# Substitutions in an antibody Fv modelled against a bacterial DUF2007 domain-containing protein

The target is a bacterial DUF2007 domain-containing protein, possibly a single domain of it.

Target sequence: MKKNRTVKVYTAKDQFEANLIKGLLESEGIPCNLVTQVPHSVYPFTVDGLAEVQIMVREEDADRAREIIESKEGEKNNQL

Starting Fv: VH: QVQLLESGAELARPGASVKLSCKASGYTFRDDFMQWVRQRPGQGLEWIGAIEPQKGQTRYSQKFKGKATLTADTSSSTASMQLSSLASEDSAVYYCAREEYAIDYWGQGTSVTVSS VL: DIQMTQSPSSLSASLGGKVTITCKANQDIFRAIAWYQHKPGKGPRLLIYYKNKLESGISSRFSGSGSGRDYSFSISNLEPEDAATYYCLQIGSSVQTFGGGTKLEIK

Computed backbone of the complex, before any changes:
């Protein structure tokens, strides 16, 4: 099976947000990896990626991961 | 293998400042958050704040904003907390602790005594 | 900051017995809770994280459950070394919060 690919499901603005999302997903049984921007190893040369953290999951988990993240984001927006 | 070695006991007067240090080993310091927690005599644990060591970003509990200032030096694998405007209620044991998924390794604690 | 209410504040139990400690948050923390054991003269020790995940090297006599705002922690088959103070910690916010603690005595 070709289910070992990983895909991005969220871009966190910083490591604090990334750790919260990682914890949420892993508590639901979705393993994930955090990928931070590596210094200048790829193009383009923007530094915006140094603050951001990509949350990567297996492709088979992507839809479920996005649903979980959207549910939490919806509750956060309702707090305002 | 993970080891957090905290600085020695501090004796301070009211109004002074102290700086506590926490030297980490056995893991890649820049990769994990460092947390700070205190326990006053006869009281429970209080979460103070956390630092992301690579960029130096911090979060503090509301109670400790203006009291605690967290820093980290990735070249020496050392996290530090400065406590300012010390009062008797700041007498406590202060812990540094590493967070990977949750706080999983703790230092031995540093005693701070504030007395006139 | 999220408020955590831990109960009971103290507890006495017999060897071989079972105890349950609860923590209630004032908002949903989405299973993001950890449980710690703290003995005098030592740093706290992580037992359970994300509600029910057992830390490596920790006995399966420790367990956790709950959802939403309400969480429980249990110790089965109590041993003398379980005498300690236990704390919950909410980790569902970047600003974390301990419960008030539960002092467990073993008779």
């Amino acid at each position: 099976m070709k289910k070992n690919r990983t895909v991005k499901v969220y871009t966190a603005k910083d490591q604090f947000e990334a750790n919260l999302i990682k914890g949420l997903l892993e508590s639901e049984g979705i393993p994930c990896n955090l990928v931070t921007q590596v210094p200048h190893s790829v193009y383009p040369f923007t530094v915006d990626g140094l603050a951001e953290v990509q949350i990567m999951v297996r492709e088979e988990d992507a839809d479920r991961a996005r649903e979980i993240i959207e549910s939490k984001e919806g509750e956060k927006n309702n707090q305002l | 293998q993970v080891q957090l070695l905290e600085s020695g006991a501090e004796l301070a007067r009211p109004g002074a400042s102290v700086k506590l240090s926490c030297k980490a080993s056995g893991y890649t310091f820049r990769d994990d958050f460092m947390q700070w927690v205190r326990q006053r005599p006869g009281q429970g644990l209080e979460w103070i704040g956390a630092i992301e060591p690579q960029k130096g970003q911090t979060r503090y509990s509301q109670k400790f904003k203006g009291k605690a200032t967290l820093t980290a030096d990735t070249s020496s694998s050392t996290a530090s907390m400065q406590l300012s405007s010390l009062a008797s209620e700041d007498s406590a044991v202060y812990y540094c602790a590493r967070e990977e998924y949750a706080i999983d390794y703790w230092g031995q604690g540093t005693s701070v005594t504030v007395s006139s | 900051d999220i408020q955590m209410t831990q109960s009971p504040s103290s507890l006495s139990a017999s060897l071989g017995g079972k105890v349950t400690i609860t923590c209630k948050a004032n908002q949903d923390i989405f299973r993001a809770i950890a449980w710690y054991q703290h003995k005098p003269g030592k740093g706290p020790r992580l037992l359970i994280y994300y509600k029910n995940k057992l830390e490596s090297g920790i006995s399966s006599r420790f367990s956790g459950s709950g959802s939403g705002r309400d969480y429980s922690f249990s110790i089965s088959n109590l041993e003398p070394e379980d005498a300690a103070t236990y704390y919950c910690l909410q980790i569902g916010s970047s600003v974390q919060t301990f419960g008030g603690g539960t002092k467990l005595e073993i008779k």

All structures and rankings here are computed predictions of interface quality, and none has been tested by experiment.

## CDR-H3 and the light-chain loops

The first variant is H:p.Tyr101Asn (H: and L: mark the antibody's heavy and light chains, each numbered sequentially). In CDR-H3, H:Tyr101 only grazes target Glu26. The variant ranks better and becomes the parent sequence. H:Asn101 has no lasting contact with the target, so the contacts do not explain the gain, although removing a large, poorly engaged ring may help.

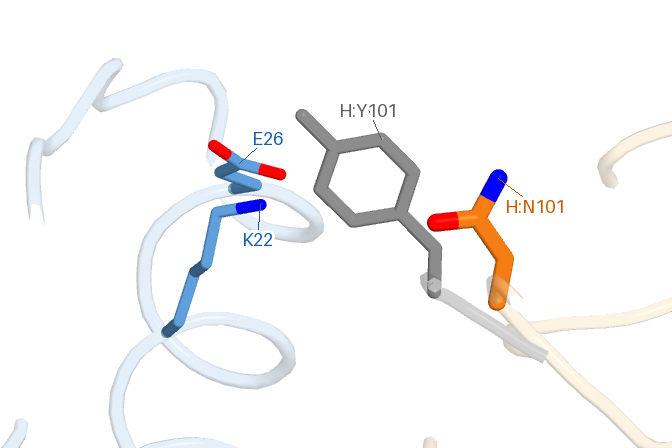
H:p.Tyr101Asn near target Lys22 and Glu26, with the old side chain gray, the new one orange and target residues blue. Throughout, dashed lines are the polar contacts of just the one model drawn; only those that persist from model to model count as bonds in the text.

L:p.Phe30Arg replaces a CDR-L1 ring that rests against target Leu24, Lys72 and Glu75. The ranking is essentially unchanged, and the parent sequence is kept. The arginine makes only light contact with target Leu24, Ile68, Ile69 and Ser71. Its long, flexible side chain may adapt well enough to offset the lost packing.

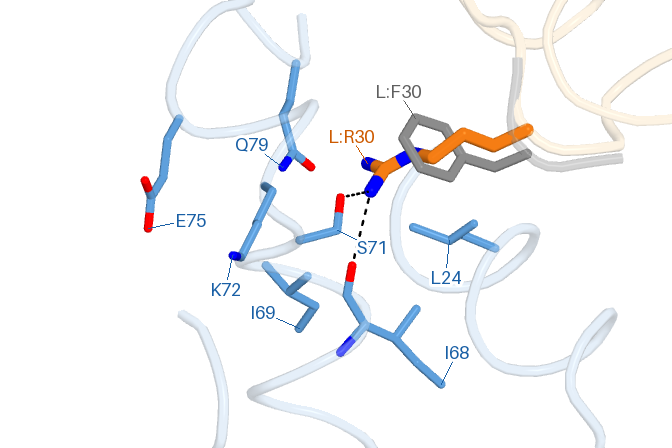
L:p.Phe30Arg with target Leu24, Ile68, Ile69, Ser71, Lys72 and Glu75.

In CDR-L3, L:p.Ser93Arg alters a residue that brushes target Leu20. This variant ranks level with the parent sequence and is not carried forward. The arginine lies near the similarly charged target Lys72, while H:Glu99 gains a hydrogen bond to target Asn19. The repulsion and the new bond may roughly cancel.

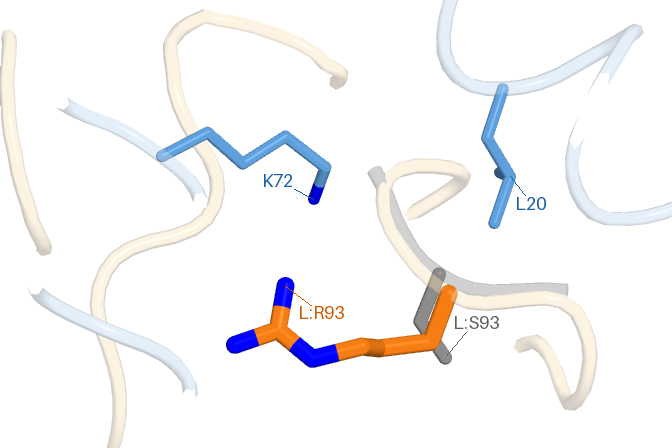
L:p.Ser93Arg beside target Leu20 and Lys72.

The neighboring L:Gly92 forms a backbone hydrogen bond to target Lys72. With L:p.Gly92Trp, the design ranks far worse, and the glycine stays. No reliable binding mode is predicted. Glycine allows a close approach and unusual backbone angles, and a bulky indole probably compromises one or both.

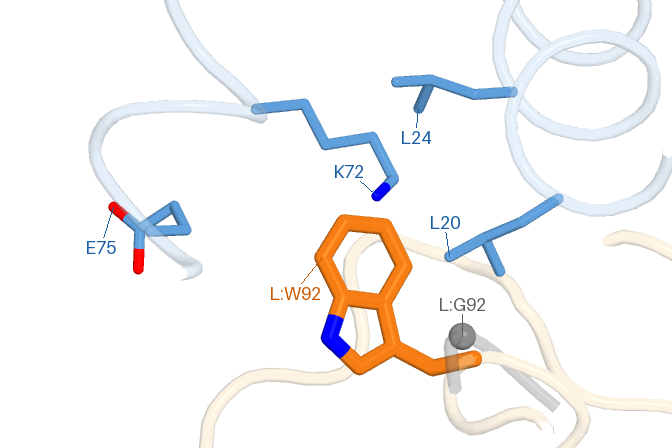
L:p.Gly92Trp with target Leu20, Leu24, Lys72 and Glu75.

L:p.Gln27Leu puts a hydrophobic side chain at a CDR-L1 position in marginal contact with target Glu75. It ranks about the same, leaving the parent sequence in place. The leucine merely skims target Gln79, which suggests that this position is too peripheral for the change in polarity to matter.

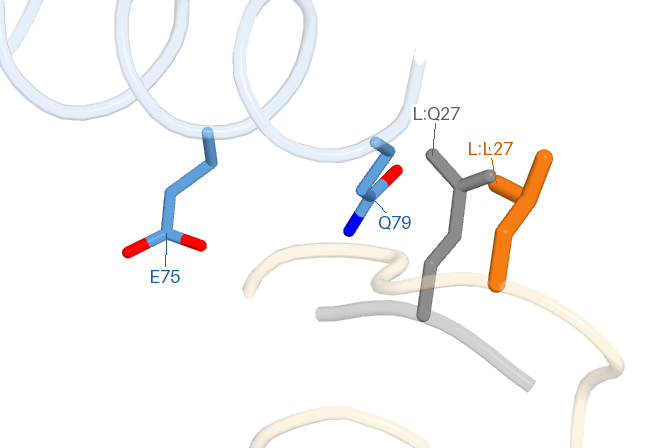
L:p.Gln27Leu near target Glu75 and Gln79.

L:p.Ser93Gly removes the small side chain that lightly meets target Leu20. The result ranks worse and is set aside, with the placement of the Fv now uncertain. Since arginine is tolerated here, the serine hydroxyl seems dispensable. More plausibly, a second glycine next to L:Gly92 leaves the loop too flexible.

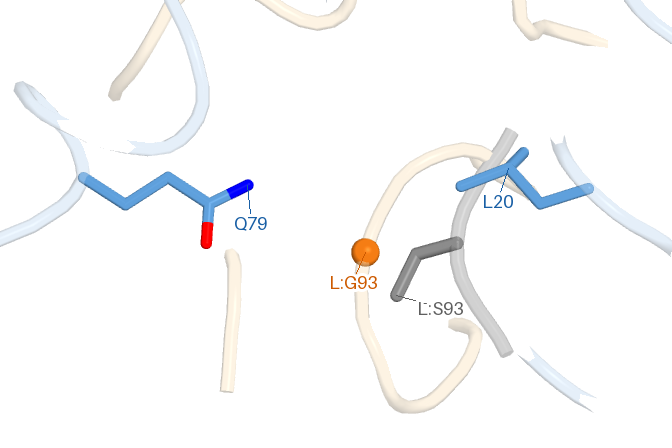
L:p.Ser93Gly with target Leu20 and Gln79.

## Contacts around target Phe16 and Leu24

In CDR-H2, H:Arg59 forms a salt bridge with target Asp14 and lies against target Phe16. The substitution H:p.Arg59Asn ranks neither better nor worse and is not adopted. Asparagine keeps the contact with Phe16 but loses the salt bridge. H:Gln57 now touches and hydrogen-bonds to Asp14, and H:Glu99 bonds to target Asn19, so other polar groups appear able to compensate.

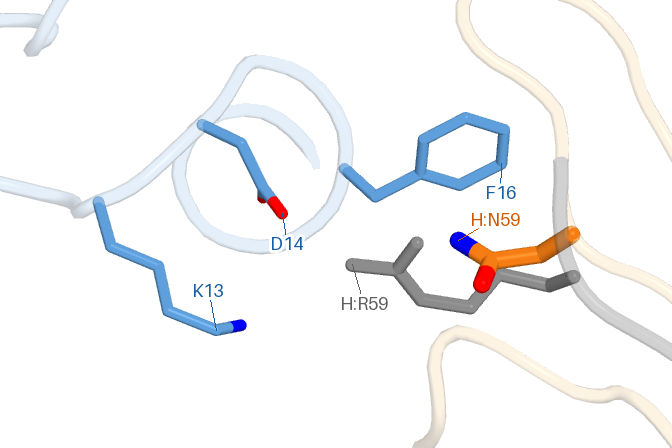
H:p.Arg59Asn with target Lys13, Asp14 and Phe16.

H:p.Arg59Tyr offers an aromatic ring to the same target pair, Asp14 and Phe16. It ranks far worse, so arginine remains. The prediction settles on no dependable arrangement of the complex. Loss of charge alone is an unlikely cause, given the result with asparagine, and the rigid ring may simply fit badly beside Phe16.

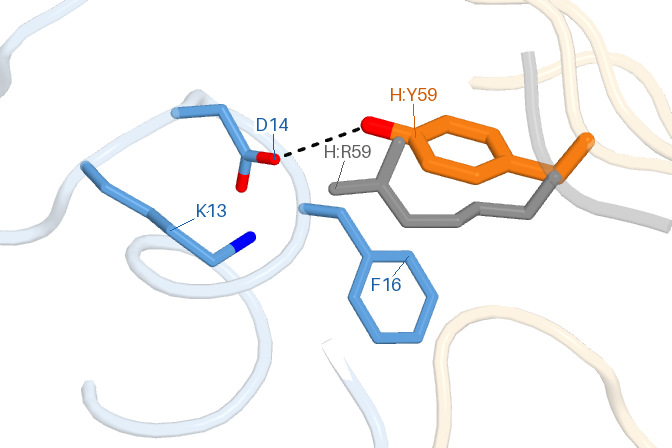
H:p.Arg59Tyr with target Lys13, Asp14 and Phe16.

With L:p.Phe30Ile, a branched aliphatic side chain replaces the ring that contacts target Leu24, Lys72 and Glu75. The variant ranks worse and is discarded. Its docking cannot be predicted with confidence. Hydrophobicity is apparently insufficient here: phenylalanine and arginine both reach farther, and neither branches so close to the backbone.

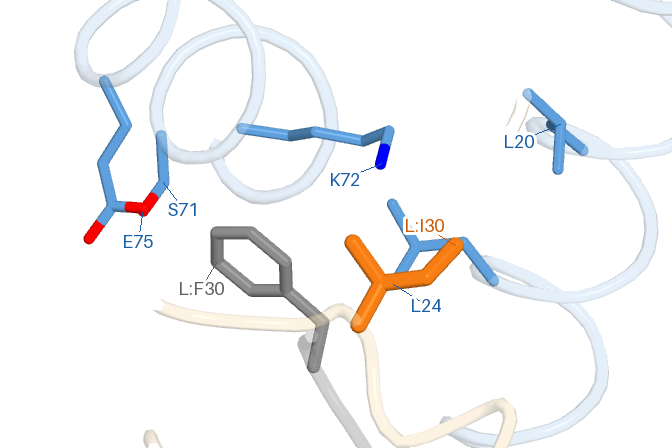
L:p.Phe30Ile laid onto the pose of the parent sequence, with target Leu20, Leu24, Ser71, Lys72 and Glu75.

H:p.Phe33Tyr adds a hydroxyl to the CDR-H1 ring that sits against target Gln15 and Phe16. The design ranks far worse, and the parent sequence stands. No trustworthy pose emerges. The tip of the ring may have no room for an extra atom, or the hydroxyl may be buried without a hydrogen-bonding partner.

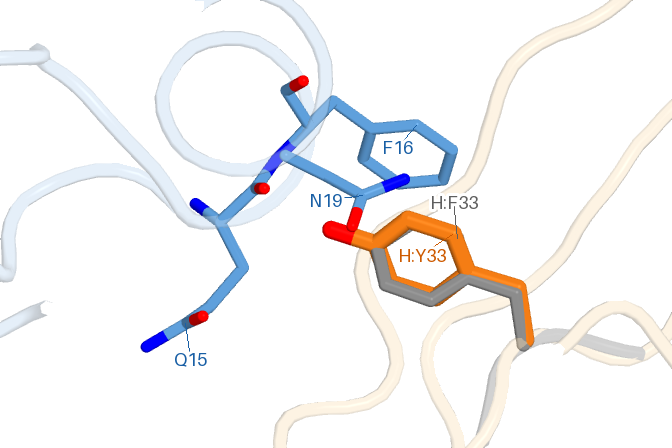
H:p.Phe33Tyr superimposed on the pose of the parent sequence, with target Gln15, Phe16 and Asn19.

L:p.Ala32Leu enlarges a CDR-L1 residue that has no persistent contact with the target. This variant ranks better and becomes the parent sequence, retaining H:Asn101. The leucine reaches target Gly23 and Leu24, probably filling the space that a side-chain-free glycine leaves on the helix surface. H:Asn101 also gains a hydrogen bond to target Lys22, and L:Tyr50 now meets target Glu26. These gains seem to outweigh the loss of both the H:Gln57 contact with target Phe16 and the L:Gly92 backbone bond to target Lys72.

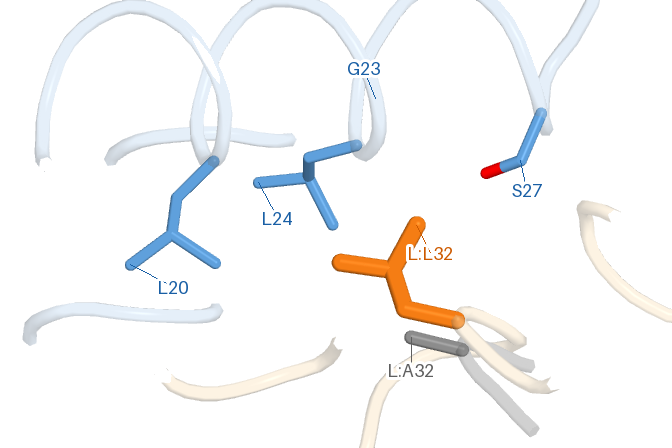
L:p.Ala32Leu with target Leu20, Gly23, Leu24 and Ser27.

## CDR-H1, CDR-H2 and CDR-L3 along the target helix

In the new parent sequence, H:Phe33 contacts target Gln15, Phe16 and Asn19. H:p.Phe33Thr leaves the ranking much as it was and is not kept. Threonine still touches Gln15 and Phe16, though no longer Asn19, and H:Glu52 gains contact with Phe16. An aromatic ring thus appears unnecessary at this position.

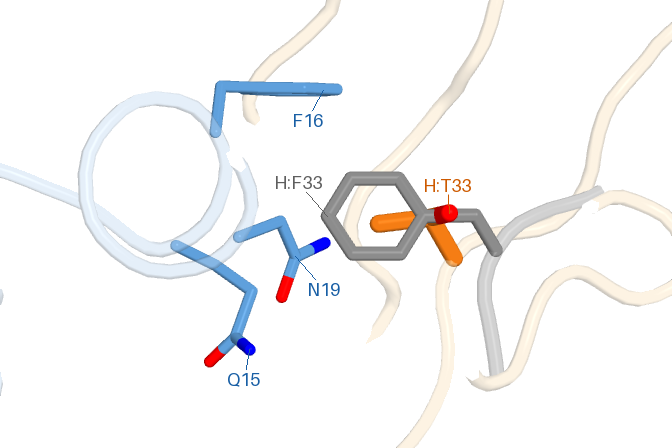
H:p.Phe33Thr with target Gln15, Phe16 and Asn19.

L:p.Gly92Val introduces a modest branched side chain where glycine now only brushes target Leu20 and Lys72. It ranks far worse, and the parent sequence is unchanged. Valine makes the same faint contacts, so these do not account for the drop. With the backbone hydrogen bond already absent, a need for glycine's compactness or conformational freedom is the likelier explanation.

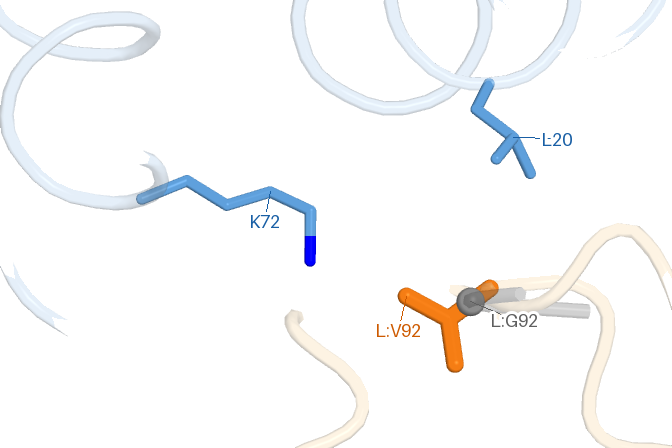
L:p.Gly92Val beside target Leu20 and Lys72.

H:p.Arg59Trp exchanges the arginine that pairs with target Asp14 and flanks target Phe16 for an indole. Ranking far worse, this variant is dropped. Its orientation on the target is unresolved. As with tyrosine, a broad, rigid ring seems ill suited to a site that accepts either a flexible or a small polar side chain.

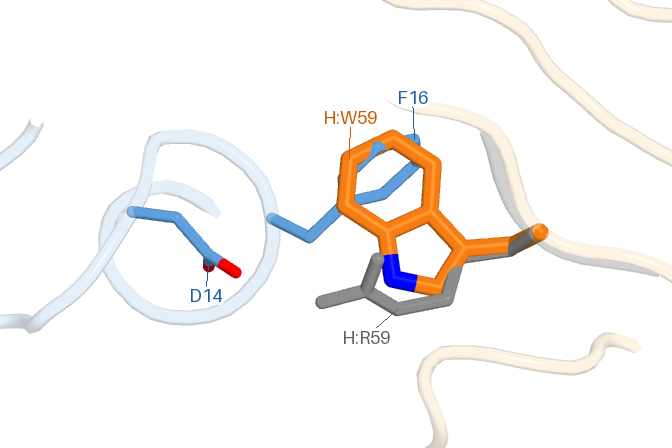
H:p.Arg59Trp placed on the pose of the parent sequence, with target Asp14 and Phe16.

Also in CDR-H2, the methyl group of H:Ala50 lies directly against target Phe16. Replacing it through H:p.Ala50Trp gives a design that ranks far worse, so alanine is retained. No convincing complex is predicted. Because even alanine reaches Phe16, tryptophan probably takes up space that the target's ring needs.

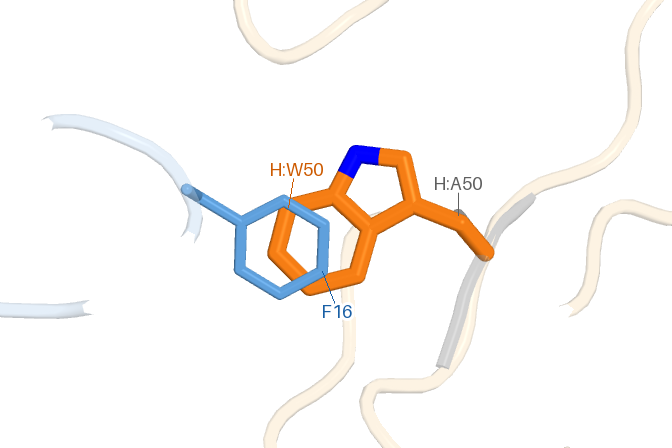
H:p.Ala50Trp laid onto the pose of the parent sequence, with target Phe16.

H:p.Ala50Leu makes a smaller addition at the same contact with target Phe16. The variant ranks worse and is not taken further. Leucine still touches Phe16, and H:Gln57 picks up contacts with target Phe16 and Leu50, yet these bring no net benefit. The penalty grows from leucine to tryptophan, consistent with crowding.

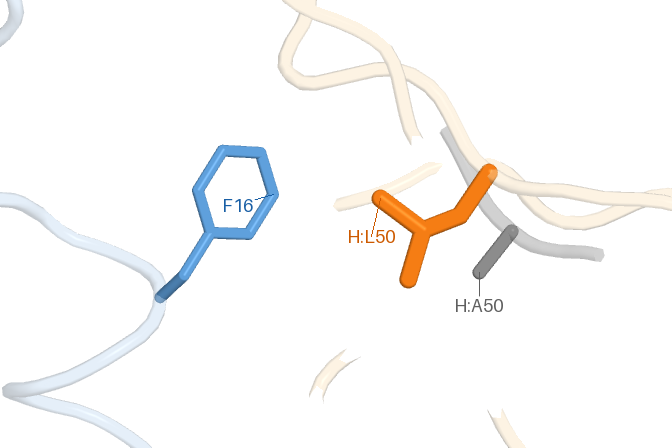
H:p.Ala50Leu next to target Phe16.

H:p.Phe33Leu substitutes an aliphatic side chain for the ring that meets target Gln15, Phe16 and Asn19. It ranks better and joins H:Asn101 and L:Leu32 in the parent sequence. Like threonine, leucine keeps the Gln15 and Phe16 contacts and gives up Asn19. Taken together, the results here suggest a limited space that tyrosine overfills and that leucine occupies more comfortably than phenylalanine, with more nonpolar surface than threonine.

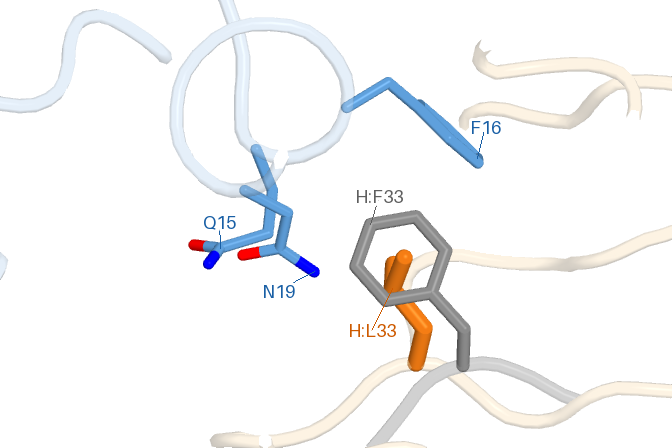
H:p.Phe33Leu with target Gln15, Phe16 and Asn19.

L:p.Gly92Arg places a long, charged side chain where glycine makes slight contact with target Leu20. The design ranks far worse, and the substitution is rejected. Arginine itself only grazes Leu20, but contacts shift elsewhere. H:Glu52 meets target Phe16, H:Gln54 meets target Ala51, and H:Lys55 hydrogen-bonds to the backbone of target Lys13. Meanwhile, H:Arg59 loses its salt bridge to target Asp14, and both L:Phe30 and the like-charged L:Asp28 part from target Glu75. A side chain here may therefore reshape the loop or reseat the whole Fv.

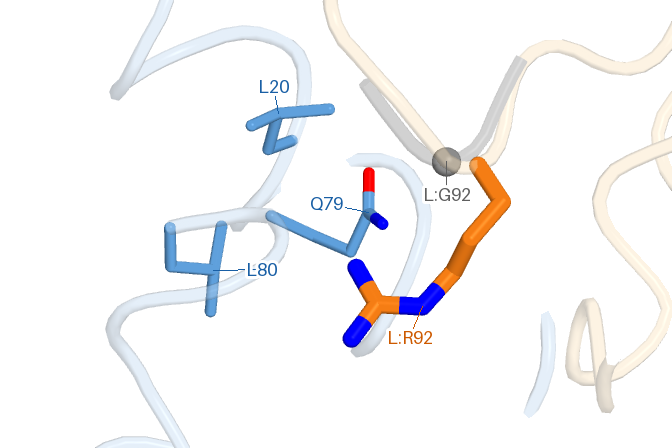
L:p.Gly92Arg with target Leu20, Gln79 and Leu80.

## The assembled interface

The best design overall carries H:p.Phe33Leu/p.Tyr101Asn and L:p.Ala32Leu. It ranks far better than the starting Fv, although its interface is predicted with only moderate confidence.

Final Fv: VH: QVQLLESGAELARPGASVKLSCKASGYTFRDDLMQWVRQRPGQGLEWIGAIEPQKGQTRYSQKFKGKATLTADTSSSTASMQLSSLASEDSAVYYCAREENAIDYWGQGTSVTVSS VL: DIQMTQSPSSLSASLGGKVTITCKANQDIFRLIAWYQHKPGKGPRLLIYYKNKLESGISSRFSGSGSGRDYSFSISNLEPEDAATYYCLQIGSSVQTFGGGTKLEIK

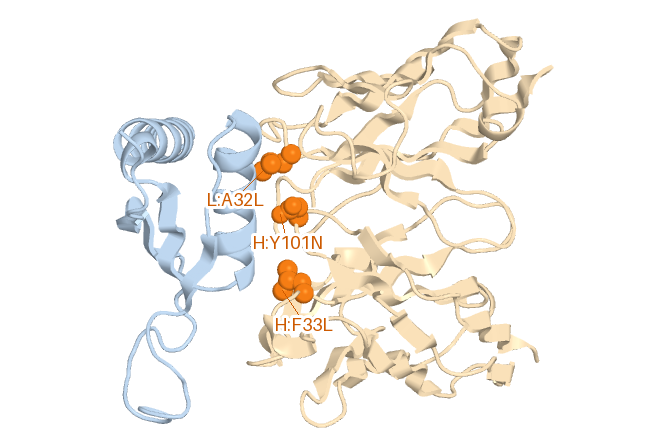
The whole final complex, with the target pale blue, the Fv pale orange and the side chains that differ from the start as orange spheres.

## What the target asks of a binder

The predictions favor a close fit along the target helix from Gln15 to Glu28. At one end, target Phe16 is surrounded by H:Leu33, H:Ala50, H:Arg59 and L:Ser94. The preferred side chains are medium-sized and aliphatic at H:33, very small at H:50, and polar and non-aromatic at H:59, where the salt bridge to target Asp14 appears replaceable. Nearby, H:Glu52 contacts target Gln15, and H:Lys55 meets target Leu50 and Ala51 in a loop.

Farther along the helix, the models favor leucine at L:32 over target Gly23 and a small polar residue at H:101, whose asparagine hydrogen-bonds to target Lys22. L:30 seems to need reach, supplied by phenylalanine against target Leu24, Lys72 and Glu75, or about equally well by arginine. H:Glu99 bonds to target Asn19, L:Tyr50 covers target Gly23, Glu26 and Ser27, and L:Arg31 bonds to Ser27 and forms a salt bridge with target Glu28. These three binder positions are not varied, so their importance is inferred from contacts alone. The same holds for the possible repulsion between L:Asp28 and target Glu75.

The predictions disfavor extra bulk around target Phe16, namely tyrosine at H:33, leucine or tryptophan at H:50, and tyrosine or tryptophan at H:59. They also disfavor isoleucine at L:30, glycine at L:93 and every tested replacement of L:Gly92. Added hydrophobic volume is expected to help where the helix leaves room for it, as at target Gly23, and to hurt where the fit is already close.